Engineer: The target is a barstar family protein from Vibrio, and the binder is a nanobody.

Target sequence: MRIDLIMIENENQLHELMANCFGFPDFYGKNWDAFWDCLCDPGLRNSDLPQVIEFVGSSHLKSTLPESFESLKGCFDGLSREFPNIGTRVDWN

Starting nanobody: QLQLVESGGGLVQAGGSMRLSCAASRNITNFPVGWHRQAPGKQRELVAKIHRERIHYADSVKGRFTISRDNTKNTVYLQMNSLKVEDTAVYYCAALDMRTGLLYWGQGTQVTVSS

Predicted structure:
């Protein structure tokens, strides 16, 4: 799954994009605790996580929304560390 | 599939004005849409973008360029005033499909500003 980040200007847009791409529920709270919960619990997602996620334009996001980038990356790094059986690989390009 | 076609580019004298159009093949009302430009030997850079009621401009074009949209025509515009030689570039329209995370690009239109 390829997700382009270069048009993202604020954290609300980022959460909207993530929720749509990963099938988060309509009640998704648009915060990083809610993101983590939806990421780790298949019962909260309408879709399985893909085996590979390619984020494109991550340097733009890191430059314009550095705290949001660190939170997003931290959630995926934590997923790999705490739930290695999910097996999702994330490429930051 | 979304197709974007830029038009309105050409040669213009410094201090002049030009209007670019980006026509979309389908409804883009809810898409973030932006204009980017690439001068020879330089990286492509954001110029302006619009999403819903939110508009952003690069510092180099603030006060000179205006982005707008006509949702009935699936078209986004860039009005460029007080043009400088430094504005010479190929201008690209981009639209992000927020449902899929896919970014679509047009082929670009050349803008040349002569002194």
């Amino acid at each position: 799954m390829r997700i382009d980040l270069i048009m993202i200007e604020n954290e609300n847009q980022l959460h909207e994009l993530m929720a749509n791409c990963f099938g988060f529920p309509d009640f998704y709270g648009k915060n990083w605790d809610a993101f983590w919960d939806c990421l780790c619990d298949p019962g909260l997602r309408n879709s399985d996580l893909p085996q590979v996620i390619e984020f494109v334009g991550s340097s733009h996001l890191k430059s314009t929304l550095p705290e949001s980038f660190e939170s997003l990356k931290g959630c995926f790094d934590g997923l790999s560390r705490e739930f290695p059986n999910i097996g999702t690989r994330v490429d930051w390009n | 599939q979304l197709q974007l076609v830029e038009s309105g580019g050409g040669l213009v004298q410094a201090g002049g004005s030009m209007r670019l159009s980006c026509a979309a093949s389908r409804n883009i009302t809810n898409f973030p849409v932006g204009w980017h430009r690439q001068a020879p030997g330089k990286q492509r850079e954001l110029v302006a973008k619009i999403h819903r009621e939110r508009i952003h401009y690069a510092d180099s074009v603030k006060g000179r360029f205006t982005i707008s949209r006509d949702n009935t025509k699936n078209t986004v515009y860039l009005q460029m005033n007080s043009l400088k030689v430094e504005d010479t570039a190929v201008y690209y329209c981009a639209a992000l499909d927020m449902r899929t995370g896919l970014l679509y690009w047009g082929q670009g239109t050349q803008v040349t500003v002569s002194s």

Where does the nanobody sit?

Analyst: Across a target strand (R2 to D4), the following loop (I6 to N10) and a helix bearing Q13, E16, L17, N20 and C21. Numbering runs sequentially along each chain, without an antibody scheme. None of these binders has been made or assayed, so all structures and binding effects are predictions.

Engineer: Is the nanobody mutant G34D with L102V beneficial, detrimental or neutral?

Analyst: Detrimental, by prediction. In the parent, meaning the best design so far, G34 in CDR1 grazes target M7 and L102 in CDR3 grazes target R2. The mutant has no reliable pose. A carboxylate may be unwelcome beside methionine, but the two changes aren't separated.

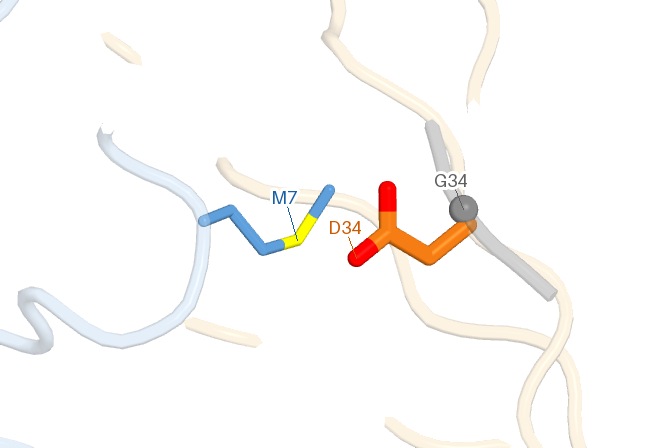
G34D is shown near target M7, with the old residue gray, the new one orange and the target blue. Each close-up shows one of several predicted models, with close polar atoms joined by dashes; the text goes by what most predictions agree on, which may be fewer bonds.

Engineer: Does D97N with L102V impair binding?

Analyst: Yes, predicted binding is impaired. D97 in CDR3 only brushes target L17, as L102 does target R2, yet the mutant's placement becomes uncertain. Such light contacts don't explain the loss.

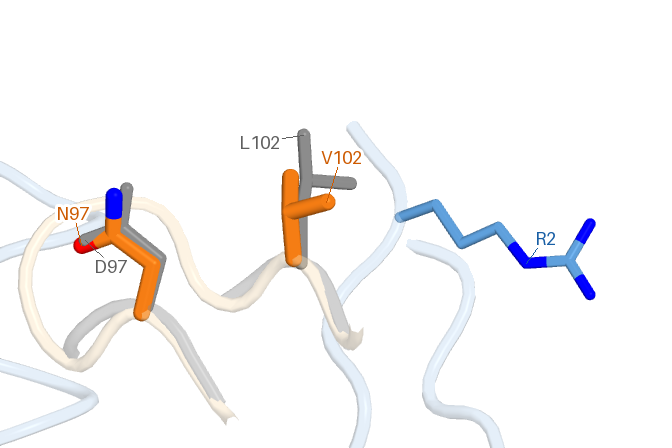
D97N and L102V are shown with target R2.

Engineer: Does H56R weaken binding?

Analyst: No, modelled binding looks about the same. This CDR2 position goes from skimming target E9 to packing against it. Arginine suits an acidic neighbor in principle, but brings no clear gain, so the parent keeps histidine.

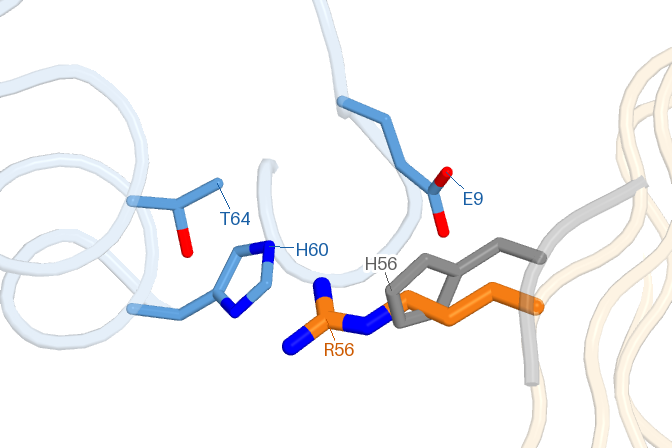
H56R is shown with target E9, H60 and T64.

Engineer: Would T100R with G101L make binding worse or better?

Analyst: Much worse, in the prediction, with no dependable pose. In the parent's CDR3, T100 lightly touches target R2 and C21, while G101 makes a backbone-to-backbone hydrogen bond with target D4. A side chain may obstruct that close approach, though the arginine could also contribute.

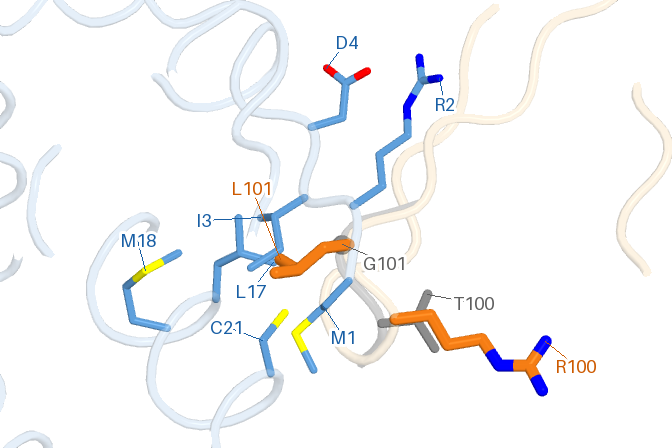
G101L and T100R are overlaid on the parent's pose near target R2, D4 and C21.

Engineer: Choose one label for D97Y: beneficial, detrimental or neutral.

Analyst: Strongly detrimental to predicted binding. Aspartate scarcely reaches target L17, and the tyrosine mutant cannot be placed reliably. Both mutants lacking D97 fare badly, so it may help shape CDR3.

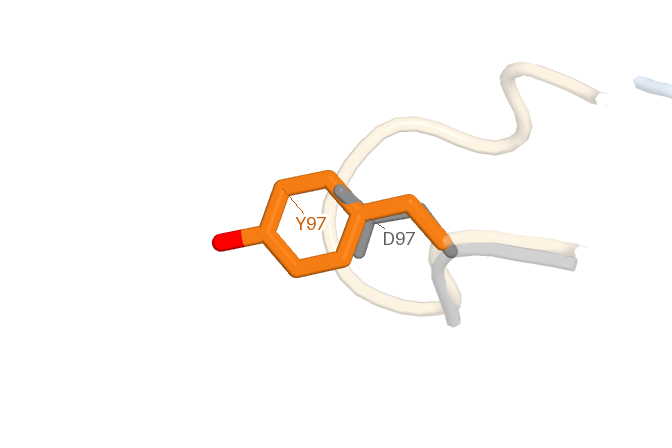
D97Y is shown with no target residue close enough to draw.

Engineer: Does P32R with R99G impair binding?

Analyst: Yes, computed binding is severely impaired. P32 in CDR1 rests on target M7, and R99 in CDR3 brushes target N20 and C21. The mutant has no trustworthy pose, perhaps because of a charge against methionine, a floppier CDR3, or both.

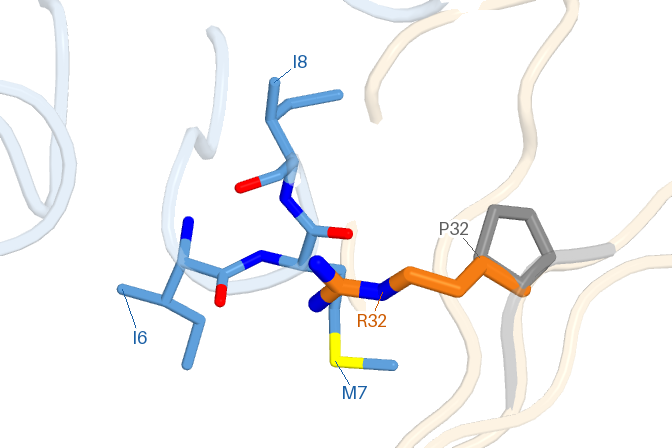
P32R is overlaid on the parent's pose beside target I6, M7 and I8.

Engineer: Does R52K with R99P weaken binding?

Analyst: Yes, it is predicted to, greatly, and the pose becomes uncertain. R52 in CDR2 forms a salt bridge with target E16; lysine keeps the charge but has less reach. R99 makes little contact, but proline there could distort the loop. Either might be responsible.

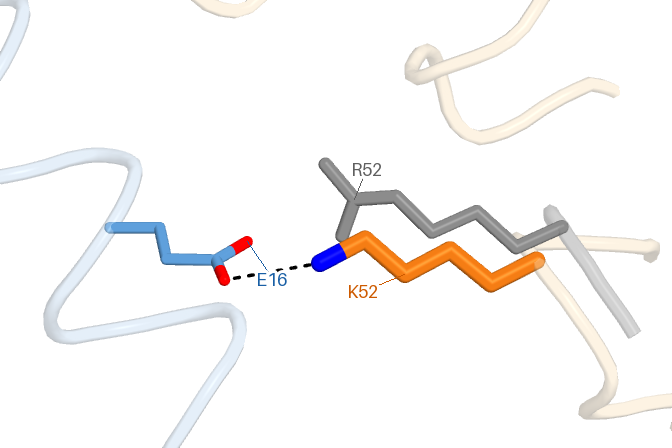
R52K is shown with target E16.

Engineer: Hypothetically, would M98I with L103Y bind worse or better?

Analyst: Far worse, as modelled. The parent's M98 lies against target I8, E16 and L17, with a backbone hydrogen bond to N20, while its L103 covers target D4 and I6. No convincing pose remains, suggesting that a branched side chain at 98 or a ring at 103 fits poorly.

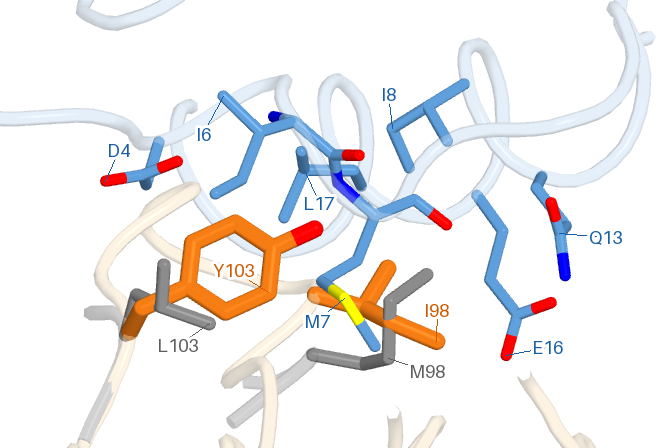
M98I and L103Y are overlaid on the parent's pose near target D4, I6, I8, E16 and L17.

Engineer: Is M98S with G101H beneficial, detrimental or neutral?

Analyst: Highly detrimental, by prediction, leaving no reliable placement. Serine is probably too short to replace methionine against target I8 and L17, and histidine may crowd the backbone bond to target D4. Their effects can't be separated here.

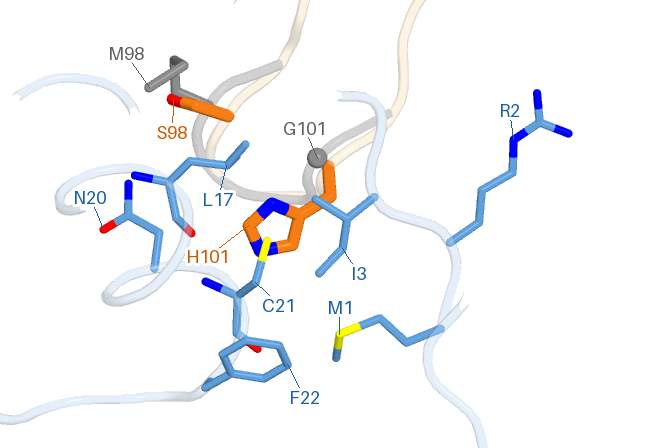
G101H and M98S are overlaid on the parent's pose near target I3, L17, N20 and C21.

Engineer: Does G34T impair binding?

Analyst: Yes, predicted binding falls sharply. Glycine just reaches target M7, and with threonine the pose is in doubt. This single change suggests there is little room for a side chain, which also fits the G34D mutant.

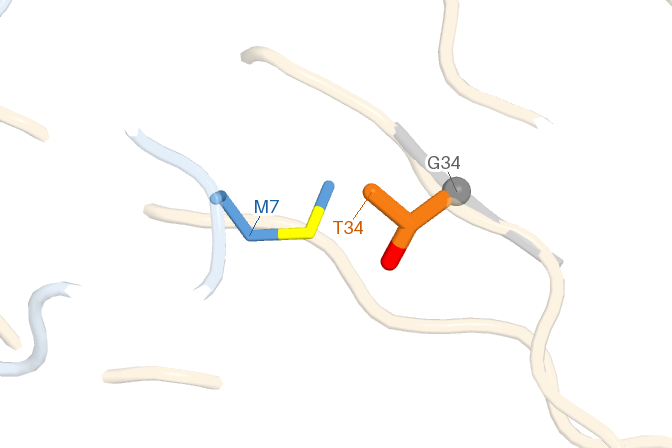
G34T is overlaid on the parent's pose beside target M7.

Engineer: Does H51Y with R99D weaken binding?

Analyst: No, it strengthens predicted binding, and this mutant becomes the parent. H51 in CDR2 packs against target Q13 and hydrogen-bonds to it. The longer tyrosine keeps that packing and bonds to target E16 instead. Position 99 still only brushes target N20 and C21. The contacts point toward tyrosine, but neither change is isolated.

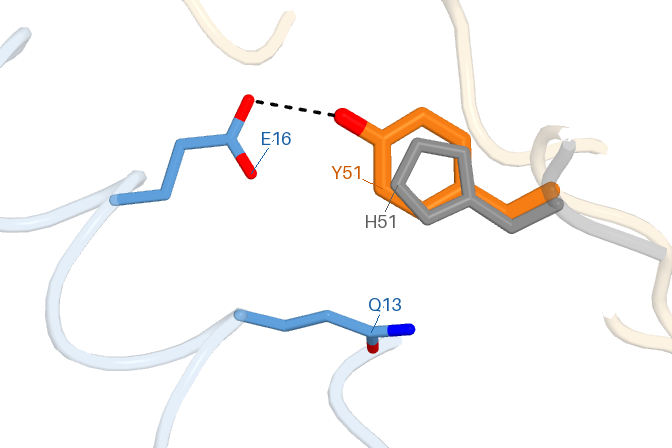
H51Y is shown with target Q13 and E16.

Engineer: Would L96I with G101N make this parent worse or better?

Analyst: Much worse, computationally, with no credible pose. L96 in CDR3 rests on target M7, and G101 bonds to the backbone of target D4. Every mutant replacing G101 has suffered, though always alongside another change; here isoleucine's earlier branching could also spoil the packing.

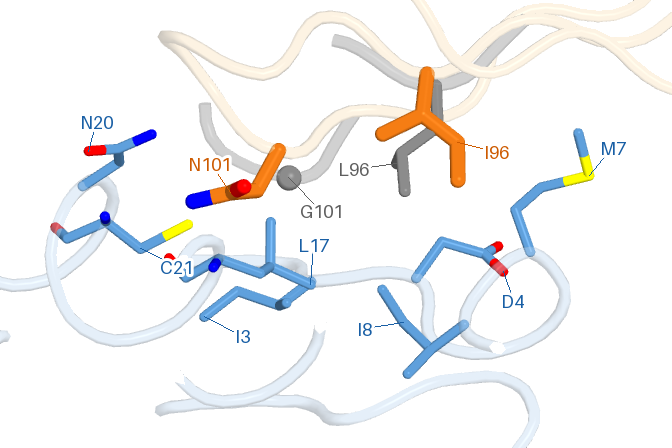
G101N and L96I are overlaid on the parent's pose near target D4, M7 and I8.

Engineer: Which label fits P32I: beneficial, detrimental or neutral?

Analyst: Beneficial, by a large predicted margin, so it is carried forward. Isoleucine packs against target M7 as proline does, but CDR3 gains contacts: A94 meets target M7, and L96 reaches target D4 and I8. This hydrophobic side chain, free of proline's backbone constraint, may let the whole patch seat more closely.

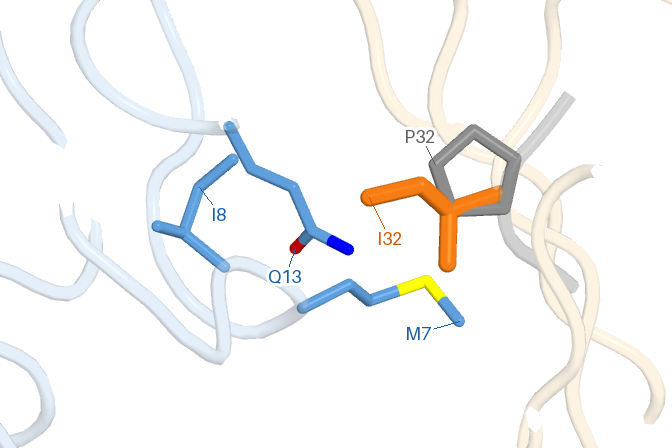
P32I is shown with target M7, I8 and Q13.

Engineer: Does V33L with K49H impair binding?

Analyst: No, it improves modelled binding, and both changes join the parent. Position 33 in CDR1 hardly touches target M7 either way. In CDR2, histidine keeps lysine's hydrogen bond to the target M7 backbone and its contact with E9, and adds packing against M7. That may outweigh a lost salt bridge between binder R54 and target E9, though L33 could help indirectly.

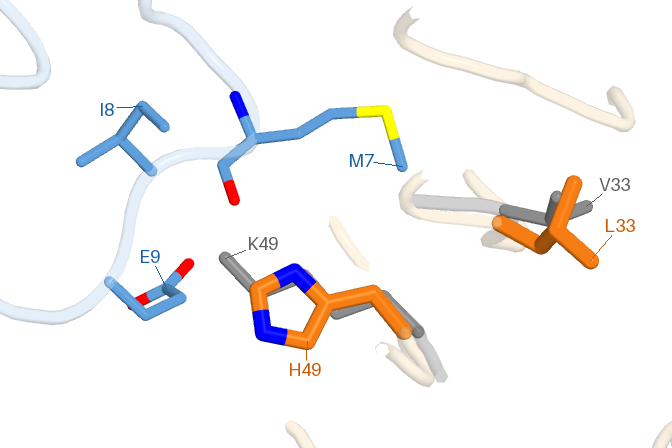
K49H and V33L are shown with target M7, I8 and E9.

Engineer: Does Y51H with M98Q weaken binding?

Analyst: Yes, a large loss is predicted, and the pose is unresolved. The parent's Y51 contacts target Q13 and E16, while its M98 spans target I8, Q13, E16 and L17. Since the starting design accommodates H51, polar glutamine in a partly hydrophobic site is the likelier cause, though unproven.

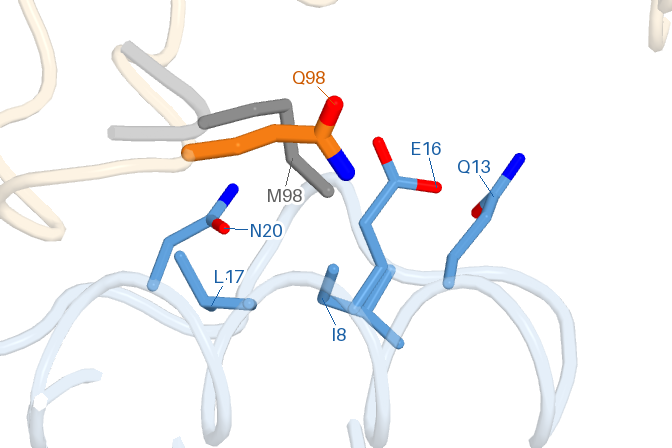
M98Q is overlaid on the parent's pose among target I8, Q13, E16, L17 and N20.

Engineer: Would M98F alone be worse or better?

Analyst: Far worse for predicted binding. Phenylalanine keeps the contacts with the target helix, including the backbone bond to N20, but loses I8. Binder L96 also loses target D4 and I8, and Y51 loses target Q13. The rigid ring seems to prop the surfaces apart where flexible methionine fits.

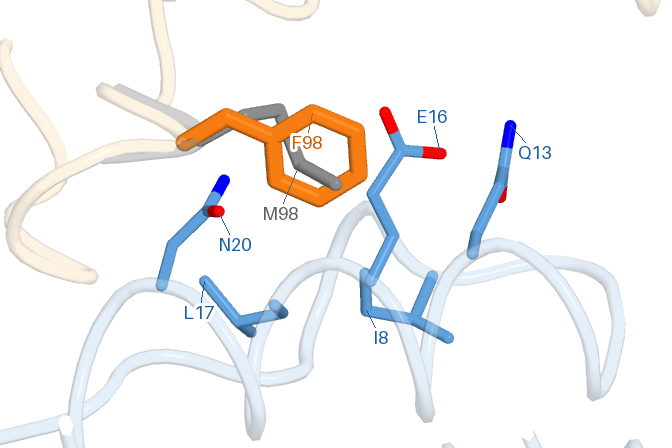
M98F is shown with target I8, Q13, E16, L17 and N20.

Engineer: Is R54D beneficial, detrimental or neutral?

Analyst: Beneficial in the prediction, and it is kept. In the parent, this CDR2 arginine only skims target N10. Aspartate hydrogen-bonds to both target N10 and Q13, plausibly because a short acceptor suits these polar residues.

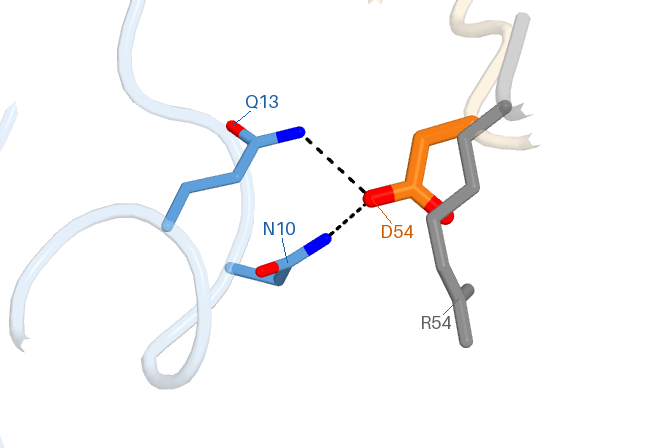
R54D is shown with target N10 and Q13.

Engineer: Does I32L with Y51S impair binding?

Analyst: Yes, expected binding is impaired, so the parent stays. Leucine keeps target M7 and adds Q13, but serine barely reaches Q13 and gives up tyrosine's packing and hydrogen bond with E16. Binder D54 loses its bond to target Q13, and M98 loses target I8 and Q13. The missing ring may loosen this area, although leucine could share the blame.

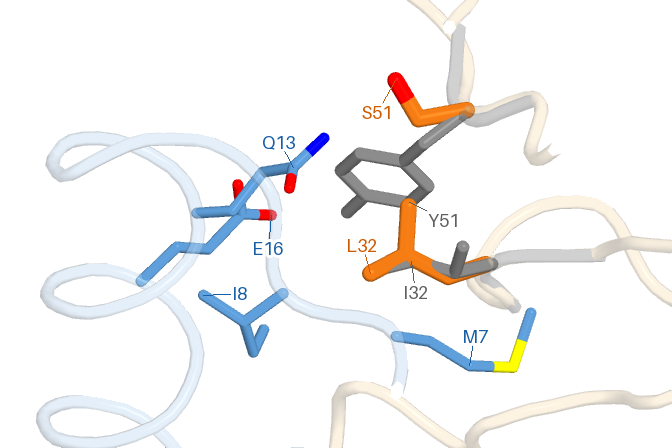
I32L and Y51S are shown with target M7, I8, Q13 and E16.

Engineer: Which design comes out best overall?

Analyst: The one carrying P32I, V33L, K49H, H51Y, R54D and R99D. It has a confidently modelled interface and is predicted to bind far better than the start.

Its sequence: QLQLVESGGGLVQAGGSMRLSCAASRNITNFILGWHRQAPGKQRELVAHIYREDIHYADSVKGRFTISRDNTKNTVYLQMNSLKVEDTAVYYCAALDMDTGLLYWGQGTQVTVSS

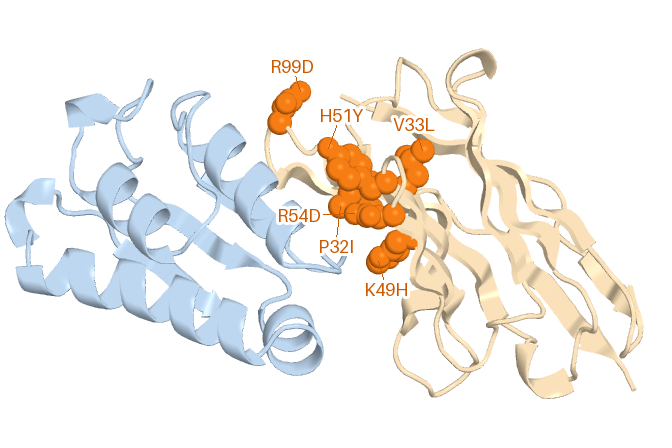
The final complex is shown with the target pale blue, the binder pale orange and side chains that differ from the start as orange spheres.

Engineer: What does this target want from a binder?

Analyst: The predictions favor close hydrophobic packing around target M7, supplied by binder I32, A94, L96 and L103, with a flexible methionine at 98 reaching between target I8 and the helix. Around that core they favor well-placed polar groups in CDR2: H49 for the target's M7 backbone and E9, Y51 and R52 for its E16, and D54 for its N10 and Q13.

They also favor keeping glycine at binder position 34, aspartate at 97 and probably glycine at 101, whose backbone pairs with target D4. They disfavor phenylalanine at 98 and, less certainly because those changes come in pairs, branched or polar residues at 98, arginine at 32 and serine at 51.